Researcher: The target is an IPExxxVDY family protein from Chitinophagia: MSGKLILDQDAINENDFEGSRILGISAPIKNYQFCILLNQYMGFEFRFNPDHEIALKRKNRTYYFSMYEGTEPTTSIQHFVYHNQFDGEYLLPELKHMDFIWWIRGEWIEDEKVNDILQTVRDIKGVQMVAELTPDQIKNKGHLIFE

The starting antibody Fv is: VH: EVQLVQSGAEVKKPGASVKVSCKASGYDFTKRNIYWVRQAPGQGLEWIGEIVAINGDTNFNEKFKSRATLTVDTSTSTAYLELSSLRSEDTAVYYCARGKSFTYWGQGTLVTVSS VL: DIQMTQSPSSLSASVGDRVTITCKASQNIYNELAWFQQKPGKAPKGLIYSASTLLSGVPSRFSGSGSGTDFTLTISSLQPEDFATYYCQQPYSSDRTFGQGTKVEIK

Predicted starting complex, target first:
């Protein structure tokens, strides 16, 4: 089970987040609608990827979290947008006020590029807040890893 | 550099309409929202509404929703505010601004409503 | 609506003074707070967004702090060009509300 290996706490690799930028977004928007709005503004073609499963076991139950994958036509930068909640549980419980988590993964990500993303997302209807998060300050960032 | 250049001052009678333009330059016009704010003489700032340049969606202060119309022309990178059924209390300087934090402002358009 | 209350409504200060202006929100807006400067007859000019992030070209004597409901704009050493009215604004809710303004006058 691919998602099970990704969420193993002992398998967290510091290199998985090296060079990464992580954004938190507070917006009372359905995850499907947010994906559509992101594609209108950004053009990264965010899509659900059924081959990547984000799951956590809690209280004798498995909770599955939505993740959308975006691409850039001319860079190696990867984009993963997670819905932080499913059926009362949180993917990142320390960030309960964030509805979406955006992992921008790449070796060299310019500050200007991230600021452009932040300012664009701030304009999206329904977005209340967007902030860049420091990966070292996210205790449960290993929950974002998949295979 | 980002610039927002507005149309000139207007004098209107009560009951008329006014249309203020805001021409943007120095950025991709479709990538940022345009916000409209007014300031009556000697008073503070009041948000009117905003428009999404890429798709034309709008959001209004309820106070103005029935009288205000926001549009964009992406071919000219220009946003428009139209305010109808003008009253003397609509006398103000009308501003356009770019971005949710109002980072860049137009120079303002004085609209005077008098009999 | 989220109400924004500025204090004081006006103040008098001399060149070189440290000036502090406060802005209080009626509910938690996290760090979503902006500050503007407006001189008579001019459009407002952005200073700070997200409570503490200076806009490009804003002198370093301006700083912002606070989160939640209580926010502060500080001018560390007032200059002649800083005599103006200052506004706070919250972009957190769809209402986009402004404070009433604080006029900084020469003593």
């Amino acid at each position: 089970m691919s998602g099970k290996l990704i969420l193993d706490q002992d398998a967290i690799n510091e290199n998985d987040f090296e060079g990464s930028r992580i954004l938190g977004i507070s917006a009372p928007i359905k995850n499907y609608q947010f994906c559509i709005l992101l594609n209108q503004y950004m053009g990264f073609e965010f899509r659900f990827n059924p081959d990547h499963e984000i799951a956590l076991k809690r209280k004798n139950r498995t909770y599955y979290f939505s993740m959308y994958e975006g691409t850039e036509p001319t860079t190696s930068i990867q984009h993963f947008v997670y819905h932080n909640q499913f059926d009362g549980e949180y993917l990142l419980p320390e960030l309960k006020h964030m509805d979406f988590i955006w992992w921008i993964r790449g070796e060299w990500i310019e500050d200007e590029k991230v600021n452009d993303i932040l300012q664009t997302v701030r304009d999206i209807k329904g977005v209340q807040m967007v902030a860049e998060l420091t990966p070292d300050q996210i205790k449960n960032k290993g929950h974002l890893i998949f295979e | 550099e980002v610039q927002l250049v507005q149309s000139g001052a207007e004098v209107k009678k009560p009951g008329a309409s006014v249309k203020v333009s805001c021409k943007a330059s120095g950025y991709d016009f479709t990538k940022r929202n345009i916000y409209w704010v007014r300031q009556a003489p000697g008073q503070g700032l009041e948000w009117i509404g905003e428009i999404v340049a890429i798709n034309g969606d709008t959001n209004f202060n309820e106070k103005f929703k029935s009288r205000a119309t926001l549009t964009v022309d992406t071919s000219t990178s220009t946003a428009y505010l139209e305010l109808s059924s003008l009253r003397s209390e609509d006398t103000a300087v009308y501003y356009c601004a770019r971005g949710k934090s109002f980072t860049y402002w137009g120079q303002g358009t004085l609209v005077t409503v008098s009999s | 609506d989220i109400q924004m209350t500025q204090s004081p409504s006006s103040l008098s200060a001399s060149v070189g003074d440290r000036v502090t202006i406060t802005c209080k929100a009626s509910q938690n807006i996290y760090n979503e707070l902006a500050w503007f400067q407006q001189k008579p007859g001019k459009a407002p000019k952005g200073l700070i967004y997200s409570a503490s992030t200076l806009l490009s070209g804003v002198p370093s004597r301006f700083s912002g702090s606070g989160s939640g409901t209580d926010f502060t704009l500080t001018i560390s050493s007032l200059q002649p060009e800083d005599f103006a009215t200052y506004y706070c604004q919250q972009p957190y809710s769809s209402d986009r509300t402004f404070g009433q303004g604080t006029k900084v006058e020469i003593k």

Modeller: All structures and changes in binding here are predictions, not measurements.

Researcher: Numbering each chain sequentially, what happens with aspartate in place of heavy-chain Asn55, glutamine in place of light-chain Tyr30 and histidine in place of light-chain Tyr92?

Modeller: Predicted affinity decreases sharply from the starting reference, and no reliable pose emerges. Tyr30 originally rests against target His97 and Met129, and Tyr92 against target Gln128. Smaller, polar replacements may cover that surface poorly.

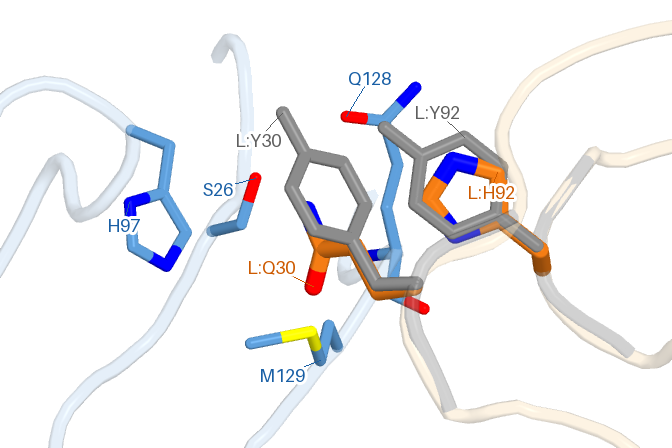
Light-chain Gln30 and His92 overlaid on the reference pose near target His97, Gln128 and Met129, with old side chains gray, new ones orange and target residues blue. Each close-up shows one of several predicted models, with close polar atoms joined by dashes; only those that persist from model to model count as bonds in the text.

Researcher: And light-chain isoleucine in place of Glu32, leucine in place of Tyr49 and threonine in place of Tyr92?

Modeller: The modelled interface deteriorates greatly, leaving the pose uncertain. Isoleucine cannot reproduce Glu32's salt bridge to target Arg122, which is one plausible cause.

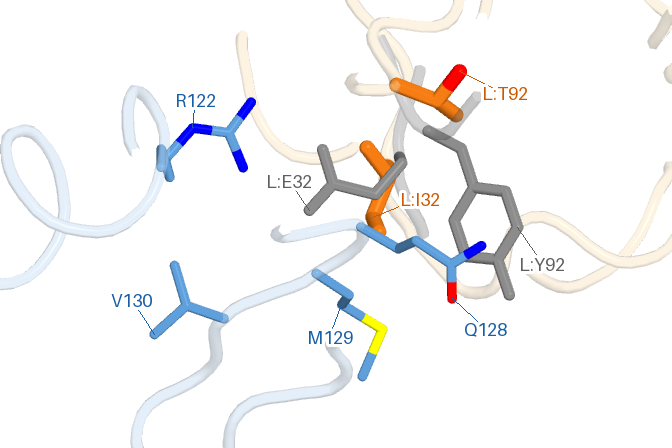
Light-chain Ile32 and Thr92 overlaid on the reference pose near target Arg122, Gln128 and Met129.

Researcher: What about heavy-chain leucine in place of Arg32 and arginine in place of Lys100?

Modeller: Predicted affinity decreases steeply, without a dependable pose. Leucine forfeits Arg32's salt bridge to target Asp116 and hydrogen bond to Thr120. The bulkier arginine may also fit poorly where Lys100 bonds to the target backbone.

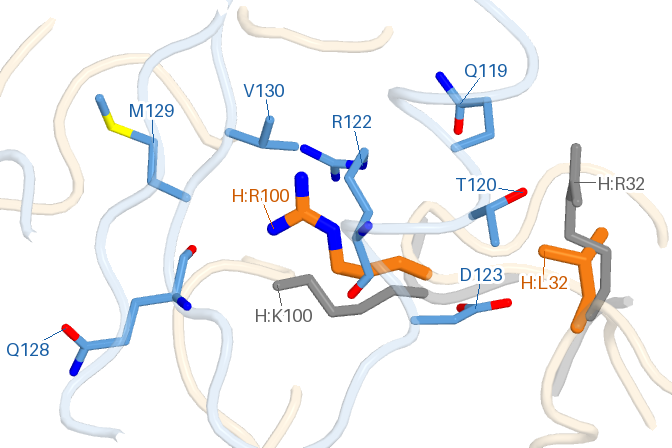
Heavy-chain Leu32 and Arg100 overlaid on the reference pose near target Thr120, Arg122 and Asp123.

Researcher: And tyrosine in place of both heavy-chain Lys31 and Arg32, with tryptophan in place of light-chain Asn31?

Modeller: Again predicted affinity decreases greatly, and placement is uncertain. Both Lys31 and Asn31 only graze the target, so losing Arg32's charge is a suspect, though added bulk could also matter.

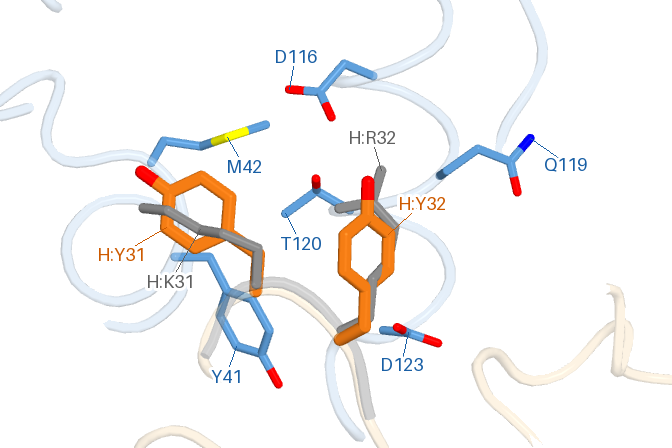
Heavy-chain Tyr31 and Tyr32 overlaid on the reference pose near target Asp116, Gln119 and Thr120.

Researcher: How about heavy-chain threonine in place of Ile54 and glutamate in place of Thr58, with phenylalanine in place of light-chain Tyr92?

Modeller: Predicted affinity is essentially unchanged, so the reference stays. Phenylalanine still lies against target Gln128, suggesting the tyrosine hydroxyl is dispensable. The heavy-chain positions make little contact before or after.

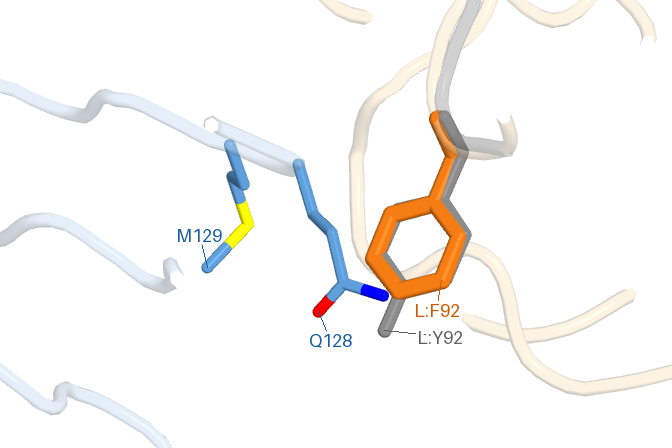
Phenylalanine in place of light-chain Tyr92, beside target Gln128 and Met129.

Researcher: And heavy-chain valine in place of Ile54 and threonine in place of Ser101?

Modeller: The modelled interface improves, and this variant becomes the reference. Val54 settles against target Gln40, which isoleucine only brushed. Thr101 loses serine's hydrogen bond to target Arg122, but light-chain Ser50 gains one, and light-chain Tyr49 bonds to target Asn115. The benefit may be partly indirect.

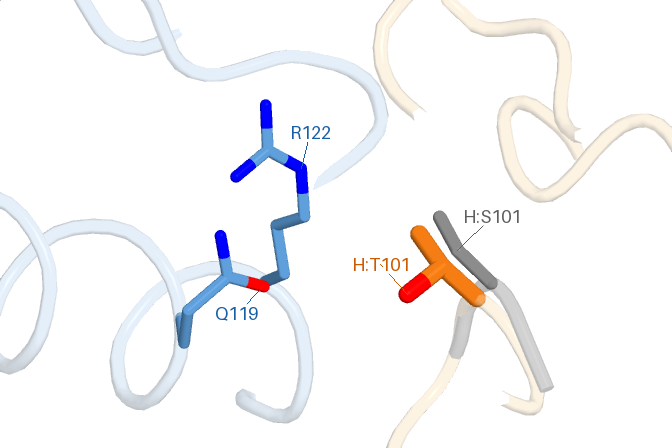
Threonine in place of heavy-chain Ser101, beside target Gln119 and Arg122.

Researcher: What of heavy-chain tyrosine in place of Asn55 and leucine in place of Lys100, with tyrosine in place of light-chain Asn31?

Modeller: Predicted affinity decreases sharply, with no trustworthy pose. In the reference, Asn55 hydrogen-bonds to target Gln40, and Lys100 to the backbone of target Val127. Leucine's side chain cannot donate that bond, which probably contributes.

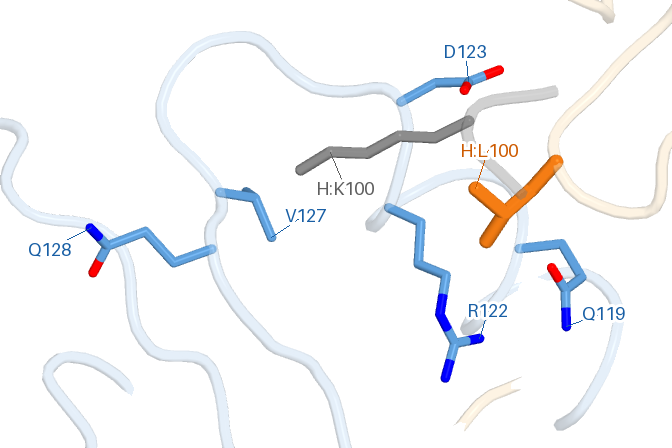
Heavy-chain Leu100 overlaid on the reference pose near target Arg122, Asp123 and Val127.

Researcher: And glutamate in place of heavy-chain Asn33, with asparagine in place of light-chain Tyr92?

Modeller: The modelled interface deteriorates severely. Asn33 hydrogen-bonds to target Tyr41 and Asp123, whereas glutamate puts a negative charge beside that aspartate, suggesting repulsion. The pose shifts, and Asn92's new bonds to target Arg122 and Val130 do not compensate.

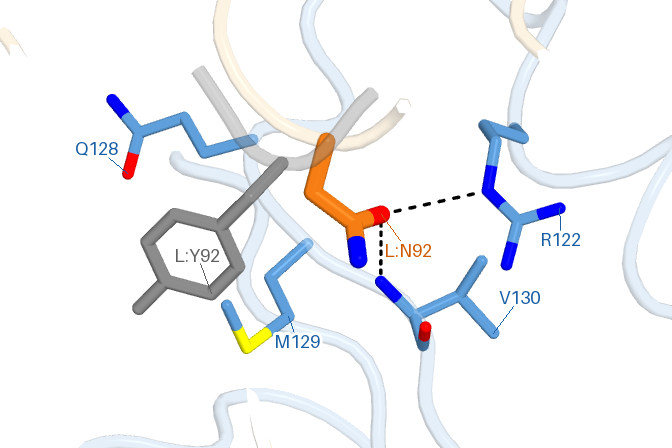
Light-chain Asn92 near target Arg122, Met129 and Val130, with the old binder overlaid on the new pose.

Researcher: What about asparagine in place of heavy-chain Asp28, with light-chain tryptophan in place of Tyr30 and aspartate in place of Ser94?

Modeller: Predicted affinity increases, making this the reference. Tryptophan keeps tyrosine's contacts with target His97 and Met129, perhaps covering them more fully. Asn28 has no stable contact and Asp94 only skims target Gly126, but no substitution can be credited alone.

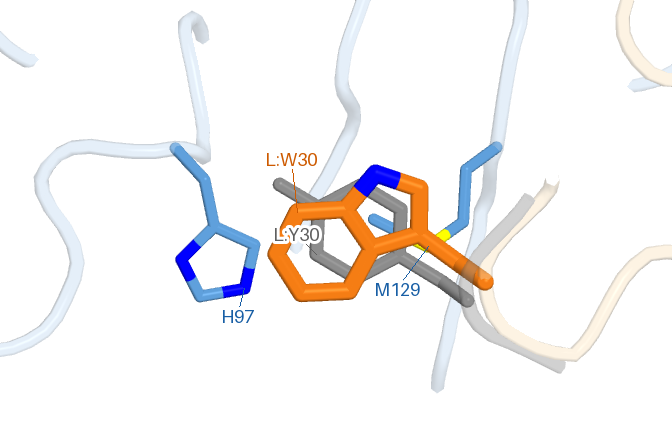
Tryptophan in place of light-chain Tyr30, beside target His97 and Met129.

Researcher: And lysine in place of heavy-chain Tyr35, with glutamine in place of light-chain Tyr92?

Modeller: A large decrease in predicted affinity follows, and the pose is unresolved. Tyr35's hydrogen bond to target Asp123 and Tyr92's packing against target Gln128 may depend on ring geometry that flexible side chains lack.

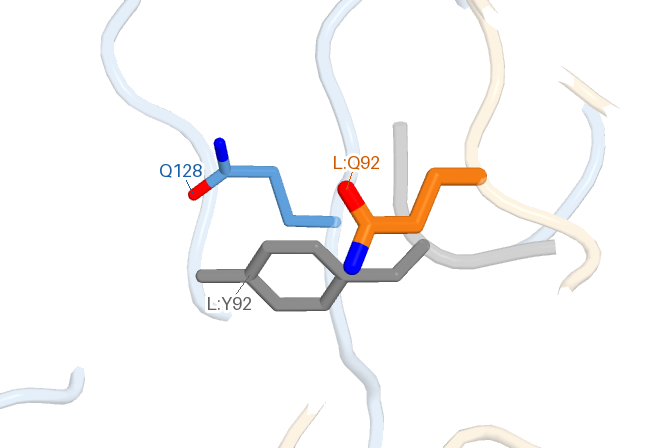
Light-chain Gln92 overlaid on the reference pose near target Gln128.

Researcher: How about heavy-chain arginine in place of Lys31 and aspartate in place of both Gly56 and Gly99?

Modeller: The modelled interface improves, and all three join the reference. Arg31 keeps lysine's current contacts with target Asp116 and Thr120 and also reaches Met42. Asp56 makes no lasting contact, but neighbouring heavy-chain Asp57 gains a salt bridge to target Lys125. These gains apparently outweigh placing Asp99 near the like-charged target Asp123.

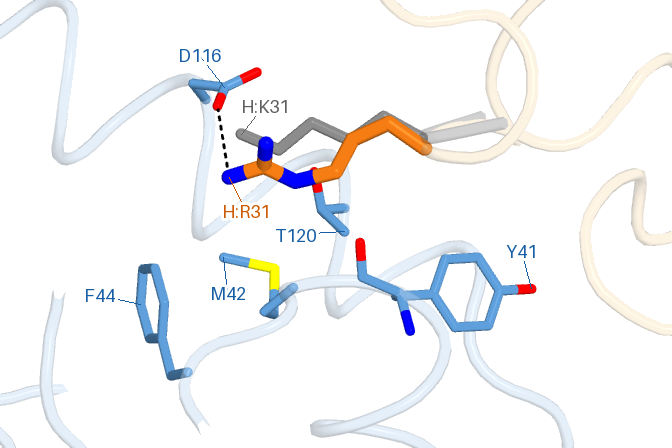
Arginine in place of heavy-chain Lys31, beside target Met42, Asp116 and Thr120.

Researcher: And heavy-chain glycine in place of Arg32 and serine in place of Thr101, with proline in place of light-chain Trp30?

Modeller: Predicted affinity decreases greatly. Glycine abandons arginine's contacts with target Asp116, Gln119 and Thr120, while proline loses target His97 and scarcely reaches Met129. Serine trades a bond to target Gln119 for one to Arg122. Removing the two large side chains probably dominates.

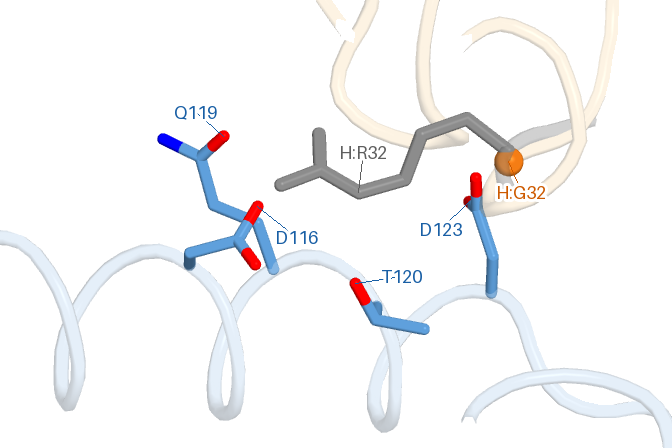
Glycine in place of heavy-chain Arg32, near target Asp116, Gln119, Thr120 and Asp123.

Researcher: What about heavy-chain leucine in place of both Tyr35 and Val52, and phenylalanine in place of Val54?

Modeller: The modelled interface deteriorates badly. Leu52 and Phe54 maintain packing against target Tyr41 and Gln40, but Leu35 loses target Asp123, and heavy-chain Arg31 loses its salt bridge. Those polar losses may explain it.

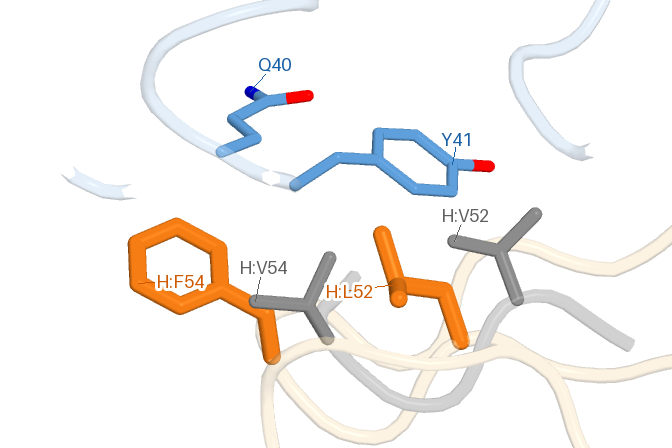
Heavy-chain Leu52 and Phe54 in place of valines, beside target Gln40 and Tyr41.

Researcher: And heavy-chain lysine in place of Arg31 and tyrosine in place of Val54, with histidine in place of light-chain Tyr49?

Modeller: Predicted affinity holds roughly level, and the reference stays. Lys31 gives up the salt bridge to target Asp116 and bonds to the Gln40 backbone. Tyr54 adds a hydrogen bond to target Gln40 as heavy-chain Asn55 loses one, and His49 bonds to target Asn115 and Arg122. Gains and losses seem to cancel.

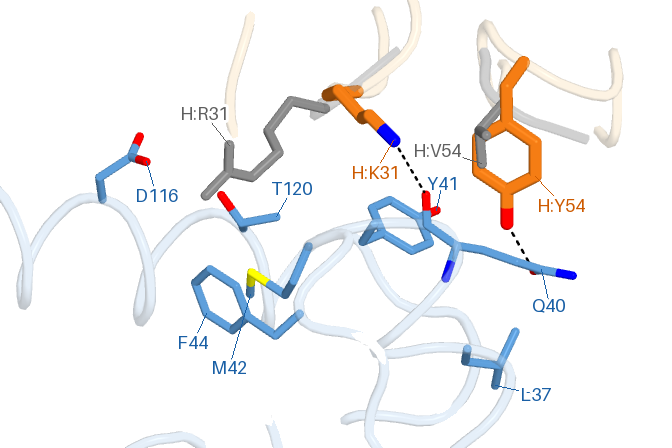
Heavy-chain Lys31 and Tyr54 near target Gln40, Met42 and Asp116.

Researcher: What of phenylalanine in place of heavy-chain Tyr35, with leucine in place of light-chain Glu32?

Modeller: Predicted affinity decreases steeply, leaving no credible pose. The hydroxyl that bonds to target Asp123 and the carboxylate that pairs with target Arg122 both disappear. Either loss could be responsible.

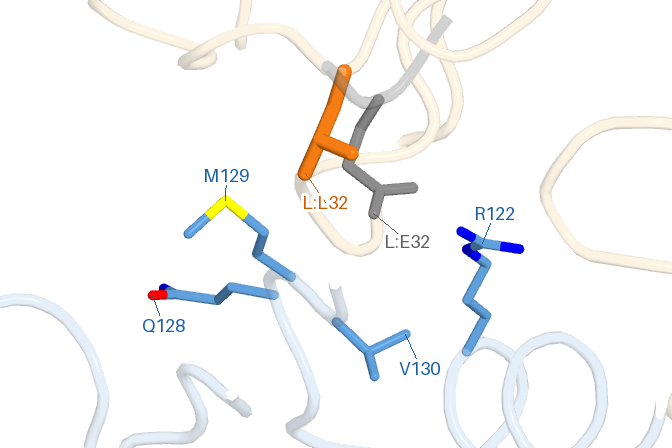
Leucine in place of light-chain Glu32, near target Arg122, Met129 and Val130.

Researcher: And methionine in place of heavy-chain Tyr35, with light-chain phenylalanine in place of Tyr49 and glutamate in place of Tyr92?

Modeller: The modelled interface deteriorates greatly, and placement is unreliable. Likely causes include losing Tyr35's bond to target Asp123 and Tyr92's ring against target Gln128 and Met129.

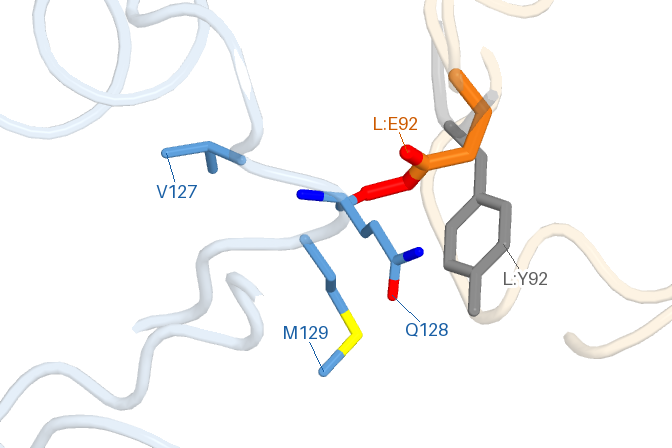
Glutamate in place of light-chain Tyr92, near target Val127, Gln128 and Met129.

Researcher: How about alanine in place of heavy-chain Val52, with light-chain tyrosine in place of Trp30 and serine in place of Asp94?

Modeller: Predicted affinity stays about the same, so the reference stands. Alanine withdraws from target Tyr41, but heavy-chain Val54 picks up that contact. Position 94 has no steady partner, and Tyr30 still covers target His97 and Met129, suggesting either aromatic serves.

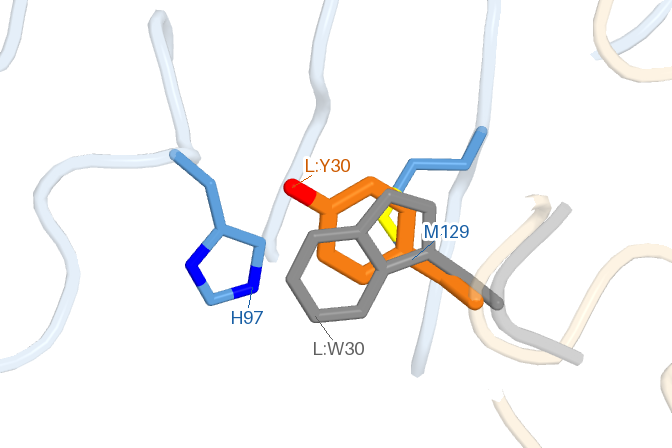
Tyrosine in place of light-chain Trp30, beside target His97 and Met129.

Researcher: Which design is best overall?

Modeller: The current reference, with heavy-chain Asn28, Arg31, Val54, Asp56, Asp99 and Thr101, and light-chain Trp30 and Asp94. Its predicted affinity increases greatly over the start, and its interface is confidently modelled.

Its sequence is: VH: EVQLVQSGAEVKKPGASVKVSCKASGYNFTRRNIYWVRQAPGQGLEWIGEIVAVNDDTNFNEKFKSRATLTVDTSTSTAYLELSSLRSEDTAVYYCARDKTFTYWGQGTLVTVSS VL: DIQMTQSPSSLSASVGDRVTITCKASQNIWNELAWFQQKPGKAPKGLIYSASTLLSGVPSRFSGSGSGTDFTLTISSLQPEDFATYYCQQPYSDDRTFGQGTKVEIK

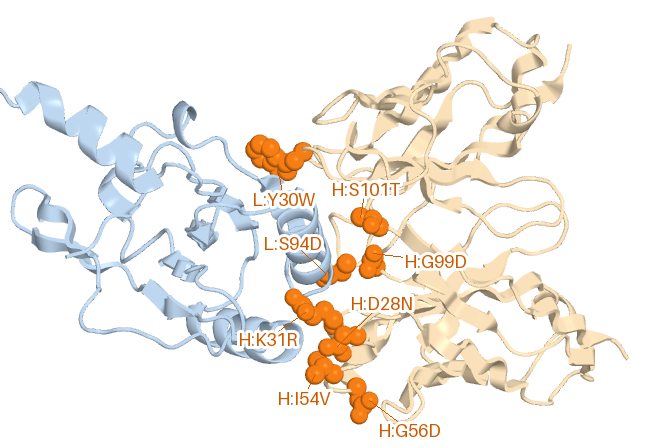
The final complex, with the target pale blue, the binder pale orange and substituted side chains as orange spheres.

Researcher: What does this target want from a binder?

Modeller: The predictions favor matched polar partners along its charged helix: heavy-chain Arg31 and Arg32 for target Asp116, neutral hydrogen-bonding heavy-chain Asn33 and Tyr35 for target Asp123, and acidic light-chain Glu32 for target Arg122. Heavy-chain Lys100 supplies a donor to the target backbone at Val127.

Around these, they favor aromatics at light-chain 30 and 92, covering target His97, Gln128 and Met129. Heavy-chain 52 and 54, facing target Tyr41 and Gln40, appear more tolerant.

They disfavor swapping the central polar residues for hydrophobic ones, removing those aromatic rings, or placing an acid at heavy-chain 33. Because the substitutions come in groups, each individual preference remains an inference.